# Fitting a nanobody to a thioesterase domain-containing protein

The site on this thioesterase domain-containing protein poses a mixed chemical problem. Strand, loop and helix bring aliphatic side chains and prolines together with hydroxyls, charges and exposed backbone. A binder has to cover the greasy parts while finding partners for any polar groups it takes out of water.

Target sequence: MRVAPYFIEEYVRWSDVDFAGIIFYGSYVRFFEIAETELFRACGLAYAQVFDRYDVFLPRKAVHSEFYSPARLDDRLRVATYVGRIGTTSLTLNFDVFRGTGQALTAAGWMVLVCVDRKQLRPRPLPAALIEALAPHTLSLEAARAQLGAALPAP

Starting nanobody: QVQLQESGGGLVQPGGSLRLSCAASGRTFNIYLMSWFRQAPGKEREFVAVAGGGGDGTFYADSVQGRFTVSRDDAKNTVYLQMNSLKPEDTAVYYCAILIEVGSGLQRLYWGQGTQVTVSS

Folding the sequences together gives this model.
């Protein structure tokens, strides 16, 4: 089975930047949310369908981001998203962000989703069908970055 | 090349007990989750129990809580399901499912062939 990160493209918008046209760091959380949603949709897991079919919610427990170079108003961002880890009740999504056609990471991060029962809001095991649907986009950070040709910033 | 083999199914009277086991064979891998599912005639496959690795703990479906116990032996790559106080509604084909890391950190879910459990007087 071939596995790969899932891509979206987003432009840096007026609402994403400060008065100098440089991206606010918090704007990346919005880009991560969009990327997560579109990855799930591409796998046939649109959130309303997941919630209704499996009687679960997937609240976010943790978000982490690192910033390597600034993005500016009207920059085109390519956001690569993949499932880096599957736990008993949790998923970790990884995000690698590039500007334009470059291979240098401009930002990166991860997000932990916790699977909870919809009625009781208690942690429960991930549905097996959800794990299987995400398999085409499940790979380690190391493998994903090798496929992407991602250049890490110099220290 | 990972293969799963369930065993321990059979016919038992209500109130009886059975112990299922499922052994993973093939090349050694990191095993994350070891779980049990079941499918009764005319029903969809449903979750029964899971034993997580590394302190993730165990989880059970409400219908089996207090009656079934899942455990794992990582040295033998084997998951067990101890089923006590069996009821006719526990009649189903029981499948093991194991989440294993293969290759480039790819986590994949592998399924066994199933073992029949029948609870009947």
């Amino acid at each position: 089975m071939r596995v790969a990160p899932y891509f979206i493209e987003e432009y840096v918008r007026w609402s994403d930047v400060d008065f100098a046209g440089i991206i606010f760091y918090g704007s990346y959380v919005r880009f991560f949310e969009i990327a997560e949603t579109e990855l799930f949709r591409a796998c046939g897991l649109a959130y309303a369908q997941v919630f209704d079919r499996y009687d679960v919610f997937l609240p976010r427990k943790a978000v982490h981001s690192e910033f390597y170079s600034p993005a500016r108003l009207d920059d085109r961002l390519r956001v690569a998203t993949y499932v880096g880890r599957i736990g008993t009740t949790s998923l970790t999504l990884n995000f690698d962000v590039f500007r334009g056609t470059g291979q240098a990471l401009t930002a990166a991060g991860w997000m932990v989703l916790v699977c909870v029962d919809r009625k009781q809001l208690r942690p429960r095991p991930l549905p097996a069908a959800l794990i299987e649907a995400l398999a085409p986009h499940t790979l380690s950070l190391e493998a994903a970055r090798a496929q992407l040709g991602a250049a890490l910033p110099a220290p | 090349q990972v293969q799963l083999q369930e065993s321990g199914g059979g016919l038992v009277q209500p109130g009886g007990s059975l112990r299922l086991s499922c052994a993973a064979s093939g090349r050694t891998f990191n095993i994350y989750l070891m779980s049990w599912f079941r499918q009764a005639p005319g029903k969809e496959r449903e979750f029964v129990a899971v034993a997580g690795g590394g302190g993730d703990g165990t989880f059970y479906a409400d219908s089996v809580q207090g009656r079934f116990t899942v455990s794992r032996d990582d040295a033998k790559n084997t998951v067990y399901l101890q089923m006590n106080s069996l009821k006719p509604e526990d009649t189903a084909v029981y499948y093991c499912a194991i989440l294993i890391e293969v290759g480039s950190g790819l986590q994949r879910l592998y399924w066994g062939q199933g073992t029949q459990v029948t609870v009947s007087s």

Numbering is sequential along each chain, with no antibody scheme. Every structure here is a model, and every verdict on binding is a prediction from it, with nothing measured.

At the start, the binder's Leu33 and Asp56 meet the target loop around Thr88, while its Phe47, Val50 and Phe59 gather on target Pro125. In CDR3, Leu99 and Gln107 contact target Ile86, and the binder's Phe37, Leu109 and Trp111 lie against target Ala128 in a helix. Each mutant is built on, and compared with, the best design so far, called the template.

## S104G and L106M

With S104G and L106M in CDR3, modelled binding rises. Ser104 makes a backbone hydrogen bond to target Ser140, whereas Gly104 only grazes target Ala143. Met106 rests on target Val3, as the leucine does. Glycine may let the loop settle more comfortably, or the flexible methionine may fit better, but neither change is tested alone. Both enter the template.

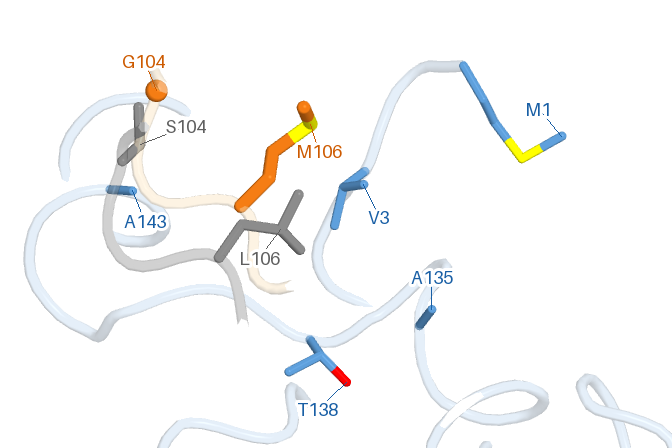
S104G and L106M near target Met1, Val3, Ala135, Thr138 and Ala143, with old side chains gray, new ones orange and target residues blue. Each close-up shows one of several predicted models, with close polar atoms joined by dashes; the discussion ignores those that don't recur across predictions.

## R108I

R108I, also in CDR3, seems to hurt predicted binding badly. Arg108 only brushes target Met1, Val3 and Ala135, yet the isoleucine mutant cannot be placed reliably on the target. Such light contacts do not explain the loss; perhaps a branched, nonpolar residue disturbs the loop itself.

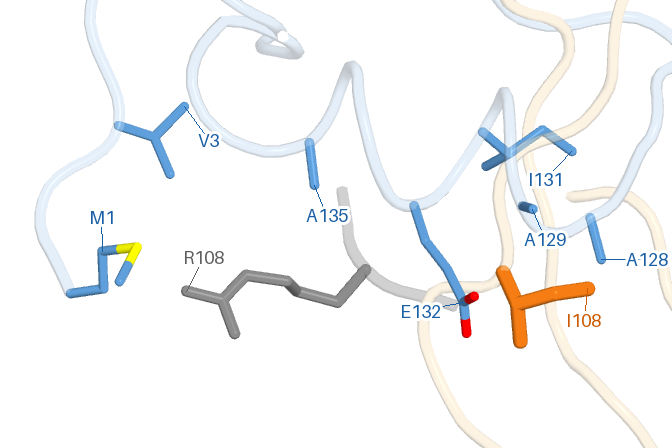
R108I laid onto the template's pose, near target Met1, Val3, Glu132 and Ala135.

## G105Q

According to the prediction, the G105Q mutant binds about as well as the template. Gly105 in CDR3 shares a main-chain hydrogen bond with target Ser140, and glutamine packs against that serine instead. Elsewhere, binder Phe59 gains contact with target Thr88, binder Met106 reaches target Leu139, and binder Gln107 trades packing on target Thr138 for a hydrogen bond to the backbone of target Ile86. These exchanges apparently cancel, and Gly105 stays.

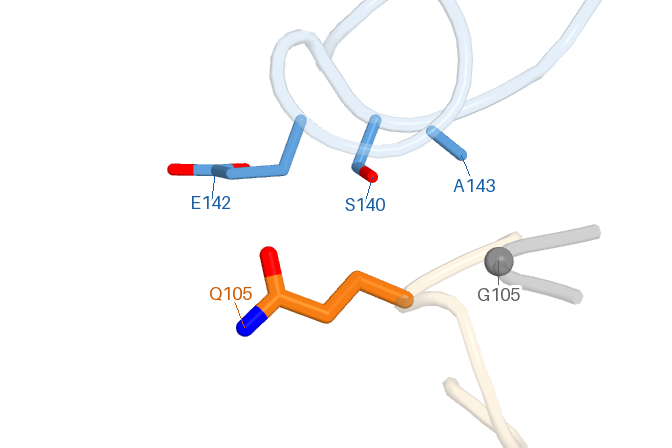
G105Q beside target Ser140, Glu142 and Ala143.

## G53S

Carrying G53S in CDR2, the nanobody is expected to bind much as the template does. Glycine and serine both just skim target Arg85, so the added hydroxyl appears to find room but no useful partner. The change is not kept.

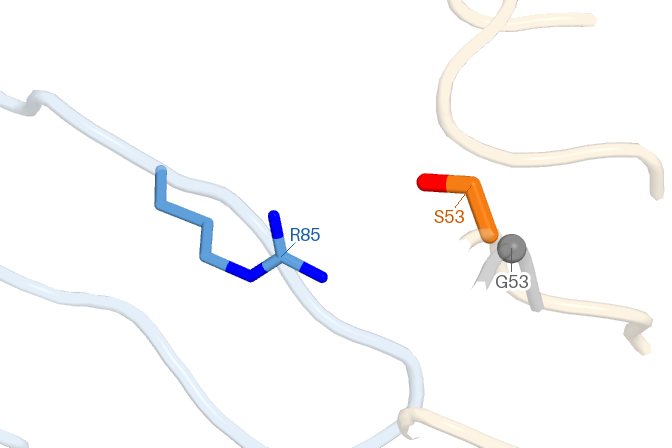
G53S beside target Arg85.

## Y32N

Putting Y32N into CDR1 raises binding in the model. Tyr32 hardly reaches target Ile86, whereas Asn32 hydrogen-bonds to its backbone. Although isoleucine has a greasy side chain, its main chain is polar, and a short amide seems better placed to use it than a long aromatic ring. Asn32 joins the template.

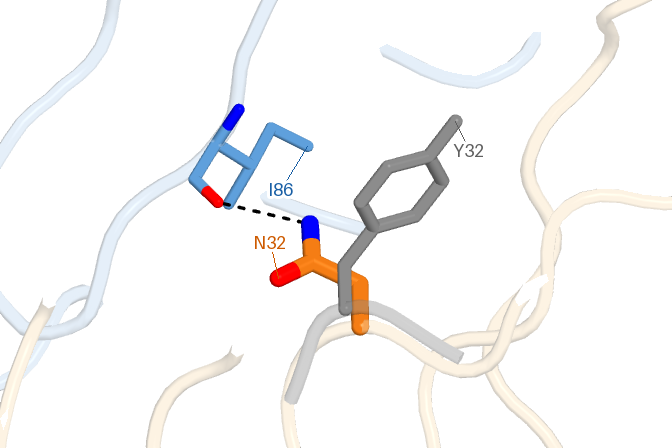
Y32N beside target Ile86.

## G52S and E101T

The pair G52S and E101T looks very damaging to predicted binding. Gly52 in CDR2 lightly touches target Thr88, while Glu101 in CDR3 has no consistent target partner, and the mutant yields no dependable complex. Serine may crowd the target loop, or threonine may reshape CDR3; the two effects cannot be separated. Neither change is kept.

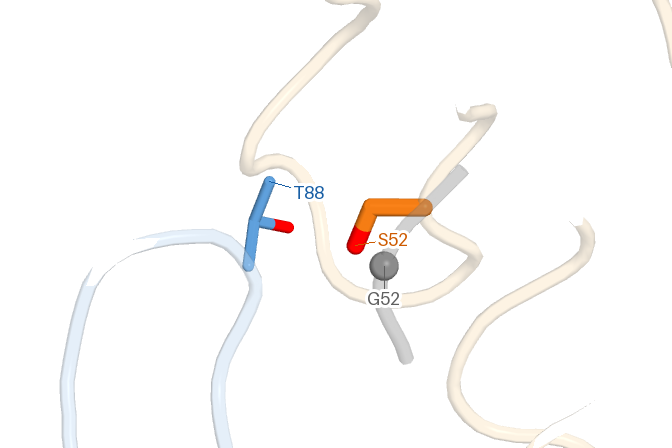
G52S beside target Thr88.

## D56Q and L99S

The prediction has the mutant with D56Q and L99S binding far worse than the template. Asp56 in CDR2 forms a salt bridge with target Arg85, and Leu99 in CDR3 sits against target Ile86 and Ile131. Glutamine removes the charge, and serine puts a small polar group where a hydrophobic one serves. Either could explain why the model finds no convincing placement, and the template stands.

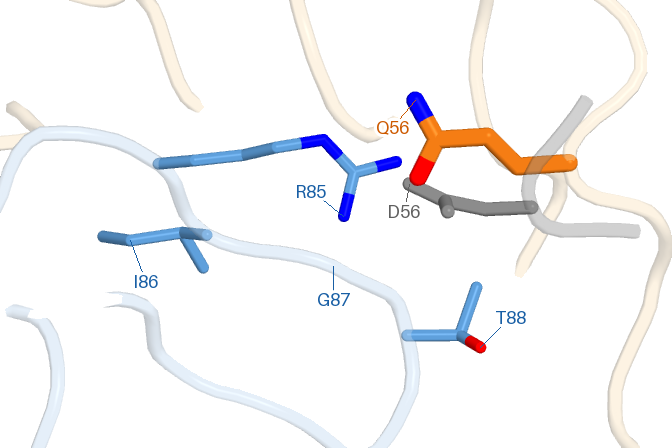
D56Q laid onto the template's pose, with target Arg85, Ile86, Gly87 and Thr88.

## N32I

With N32I in CDR1, the nanobody is predicted to be a weaker binder than the template. The hydrogen bond from Asn32 to the backbone of target Ile86 gives way to a glancing contact. Isoleucine, like tyrosine, fails to make that bond, which supports the idea that this position rewards a well-placed polar group more than bulk. Asn32 stays.

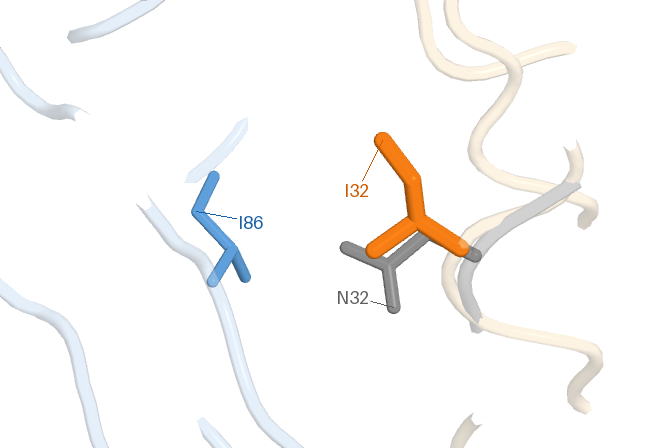
N32I beside target Ile86.

## G53K

With G53K in CDR2, computed binding goes up. Neither glycine nor lysine holds a steady target contact in this background. The main-chain hydrogen bond with target Ser140 moves from binder Gly105 to Gly104, but that hardly accounts for the gain. Since serine here makes no real difference, lysine's charge or length may act indirectly. Lys53 is carried forward.

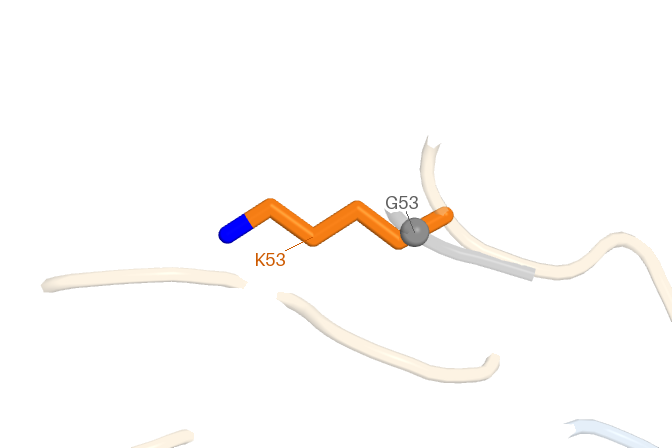
G53K, with no target residue close enough to be drawn.

## L33V

L33V in CDR1 appears to cost a great deal of modelled binding. Leu33 lies against target Gly87 and Thr88, which valine, one carbon shorter, scarcely reaches. Binder Asp56 also loses its backbone hydrogen bond to target Thr88, and binder Asp62 its salt bridge with target Arg122. A target glycine offers no side chain to meet halfway, so leucine's reach probably helps seat this whole region. Leu33 is retained.

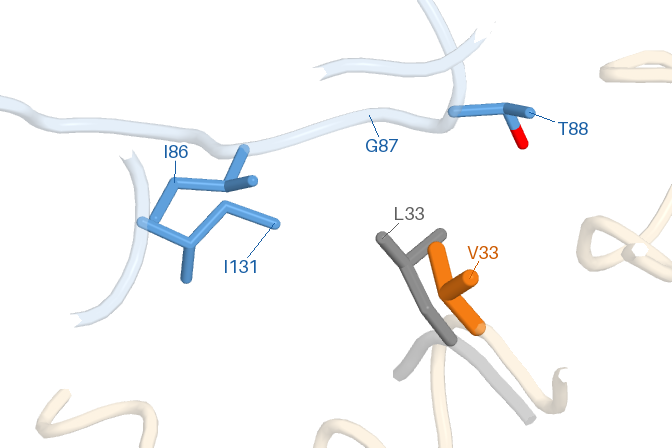
L33V with target Ile86, Gly87, Thr88 and Ile131.

## F59M and L109F

By the prediction, the mutant with F59M and L109F binds much worse than the template. Phe59 in CDR2 covers target Thr89, Pro123 and Pro125; methionine keeps only the prolines. In CDR3, Phe109 adds target Ile131 to the leucine's contacts with Ala128 and Glu132. Meanwhile, binder Leu33 comes off target Gly87, and binder Trp111 off target Ala128. The missing ring, the added bulk or both may unsettle the fit, and both changes are dropped.

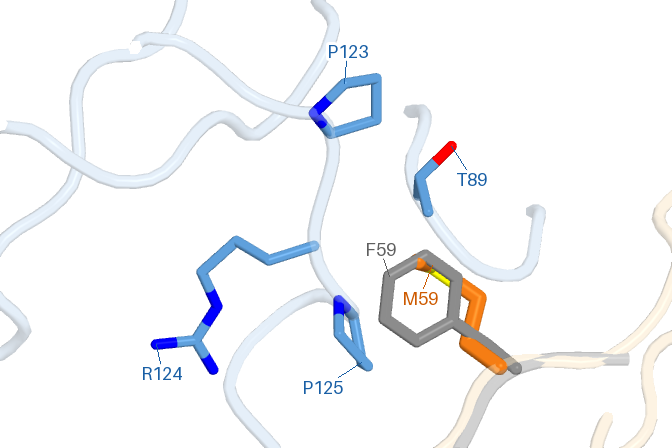
F59M with target Thr89, Pro123, Arg124 and Pro125.

## F59S

Carrying F59S, the nanobody is expected to be a far weaker binder. The template's Phe59 spans target Thr89, Pro123 and Pro125, and with serine there the model settles on no trustworthy arrangement. Aromatic faces stack well against proline rings, and a small hydroxyl side chain offers no comparable surface. This single change argues that the ring matters, and Phe59 stays.

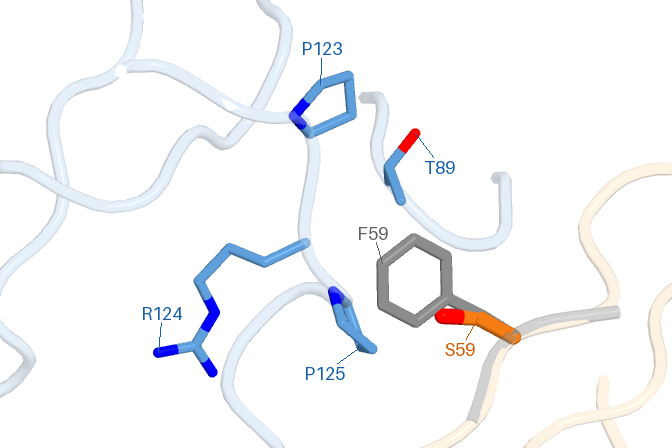
F59S laid onto the template's pose, with target Thr89, Pro123, Arg124 and Pro125.

## L33G and G52S

When L33G and G52S are combined, modelled binding drops steeply, and the mutant's position on the target becomes uncertain. Glycine removes the CDR1 side chain that covers target Gly87 and Thr88, while serine adds bulk where CDR2 approaches that same threonine. Given the valine result, losing Leu33 could be enough, but serine may contribute. The template is unchanged.

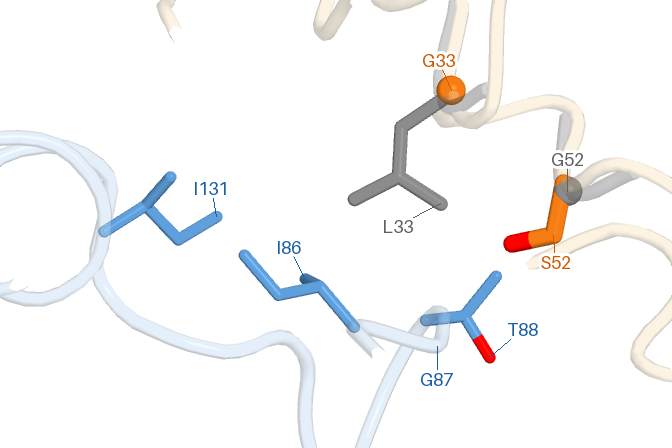
L33G and G52S laid onto the template's pose, with target Ile86, Gly87, Thr88 and Ile131.

## N32I and D56E

Together, N32I and D56E seem to harm predicted binding severely, leaving no reliable complex. Isoleucine cannot make Asn32's hydrogen bond to the backbone of target Ile86. Binder Asp56 has both a salt bridge with target Arg85 and a backbone hydrogen bond to target Thr88; glutamate keeps the charge but moves it outward. N32I alone costs less, which suggests that the acid's length matters, although that comparison uses an earlier template. Neither change is kept.

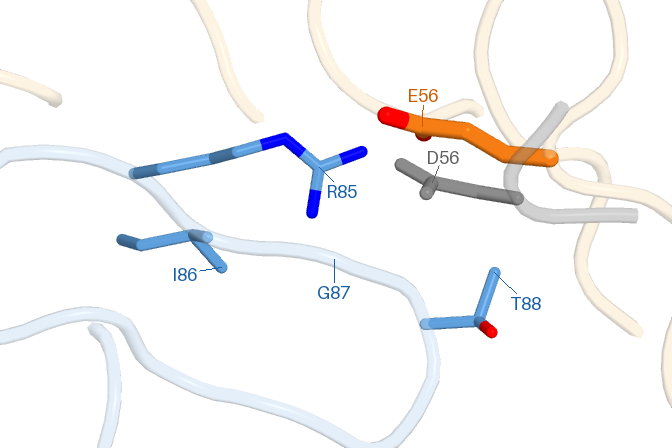
D56E laid onto the template's pose, with target Arg85, Ile86, Gly87 and Thr88.

## L99W

According to the model, the L99W mutant binds far worse than the template. Leu99 fits against target Ile86 and Ile131, bridging strand and helix, whereas the tryptophan mutant has no well-defined docking. The indole is largely hydrophobic, but is probably too big and rigid for this space. Leu99 stays.

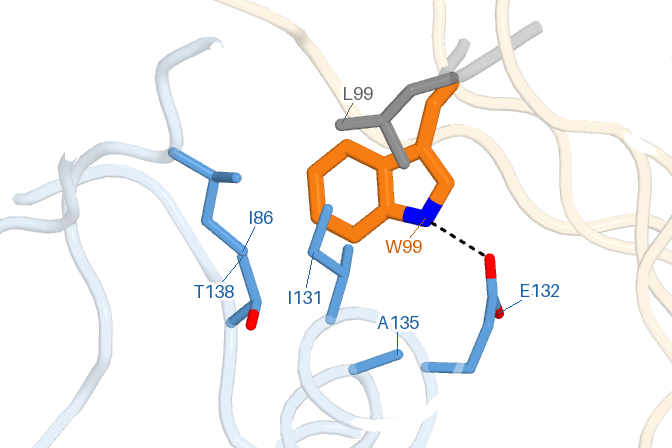
L99W with target Ile86, Ile131, Glu132, Ala135 and Thr138.

## N32V and R108D

With N32V and R108D, the nanobody is predicted to be a much weaker binder. Val32 merely grazes target Ile86, losing asparagine's hydrogen bond. Arg108 has no steady partner in this template, and Asp108 only brushes target Ala135. Binder Leu99 also loses target Ile131, and the bond to target Ser140 shifts back from binder Gly104 to Gly105. The charge reversal may disturb CDR3 on top of the loss in CDR1, but their shares are unknown. Both are discarded.

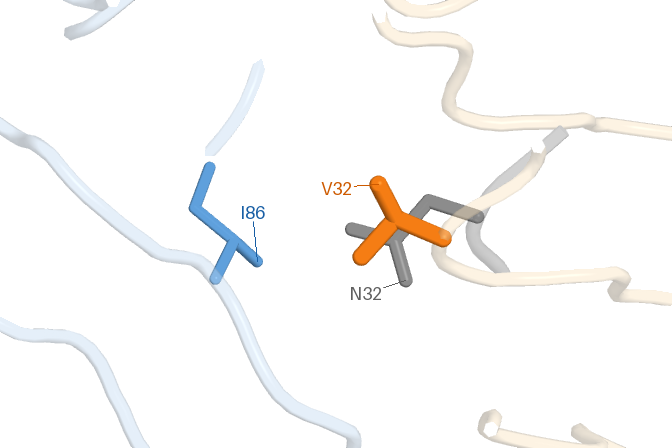
N32V beside target Ile86.

## G52N

With G52N in CDR2, computed binding falls sharply. Gly52 sits just within reach of target Thr88, and the asparagine mutant cannot be docked with confidence. There may be no room for a side chain, or the loop may need backbone angles that favor glycine. Either reading also fits the two mutants containing G52S. Gly52 is retained.

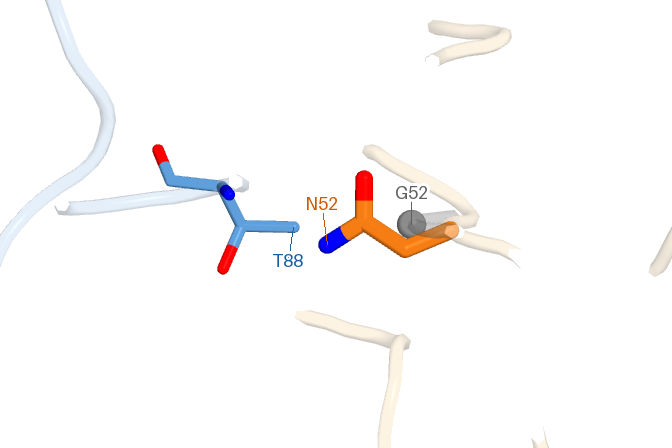
G52N laid onto the template's pose, beside target Thr88.

## The resulting nanobody

The best design overall is the template established by G53K, which carries Y32N, G53K, S104G and L106M. It is predicted to bind far better than the starting nanobody, and its interface is modelled with confidence.

Final sequence: QVQLQESGGGLVQPGGSLRLSCAASGRTFNINLMSWFRQAPGKEREFVAVAGKGGDGTFYADSVQGRFTVSRDDAKNTVYLQMNSLKPEDTAVYYCAILIEVGGGMQRLYWGQGTQVTVSS

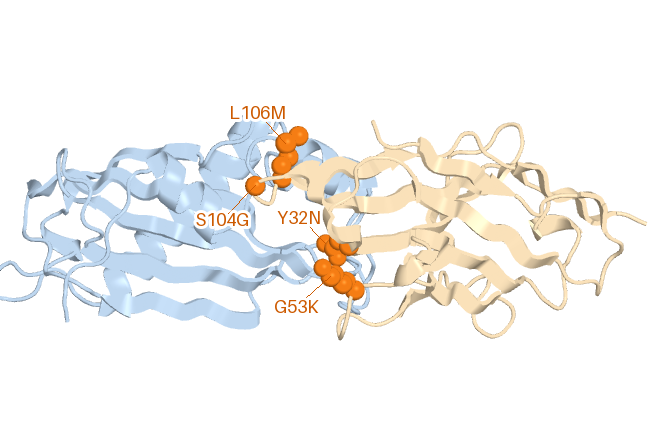
The whole final complex, with the target pale blue, the binder pale orange and the side chains that differ from the start as orange spheres.

## What this target wants from a binder

The predictions favor closely sized partners for the target stretch from Arg85 to Thr88. On the binder, that means a short amide at 32 for the backbone of target Ile86, leucine's reach at 33, glycine at 52, and probably aspartate at 56 for target Arg85. Binder position 99 suits a medium aliphatic side chain against target Ile86 and Ile131, and position 59 an aromatic ring over target Pro123 and Pro125.

Around these, the final model keeps binder Phe47 and Val50 on target Pro125, binder Phe37, Leu109 and Trp111 on the helix at target Ala128, and binder Asp62 paired with target Arg122, though none is tested alone. In CDR3, Gly104 and Met106 are favored as a pair, meeting target Ser140 and Val3 respectively. The binder's Lys53 and Arg108 are also preferred, for reasons their contacts do not reveal.

The predictions argue against shortening binder residue 33, removing the ring at 59, adding a side chain at 52, putting a bulky aromatic at 99, or exchanging the amide at 32 for a hydrophobic group.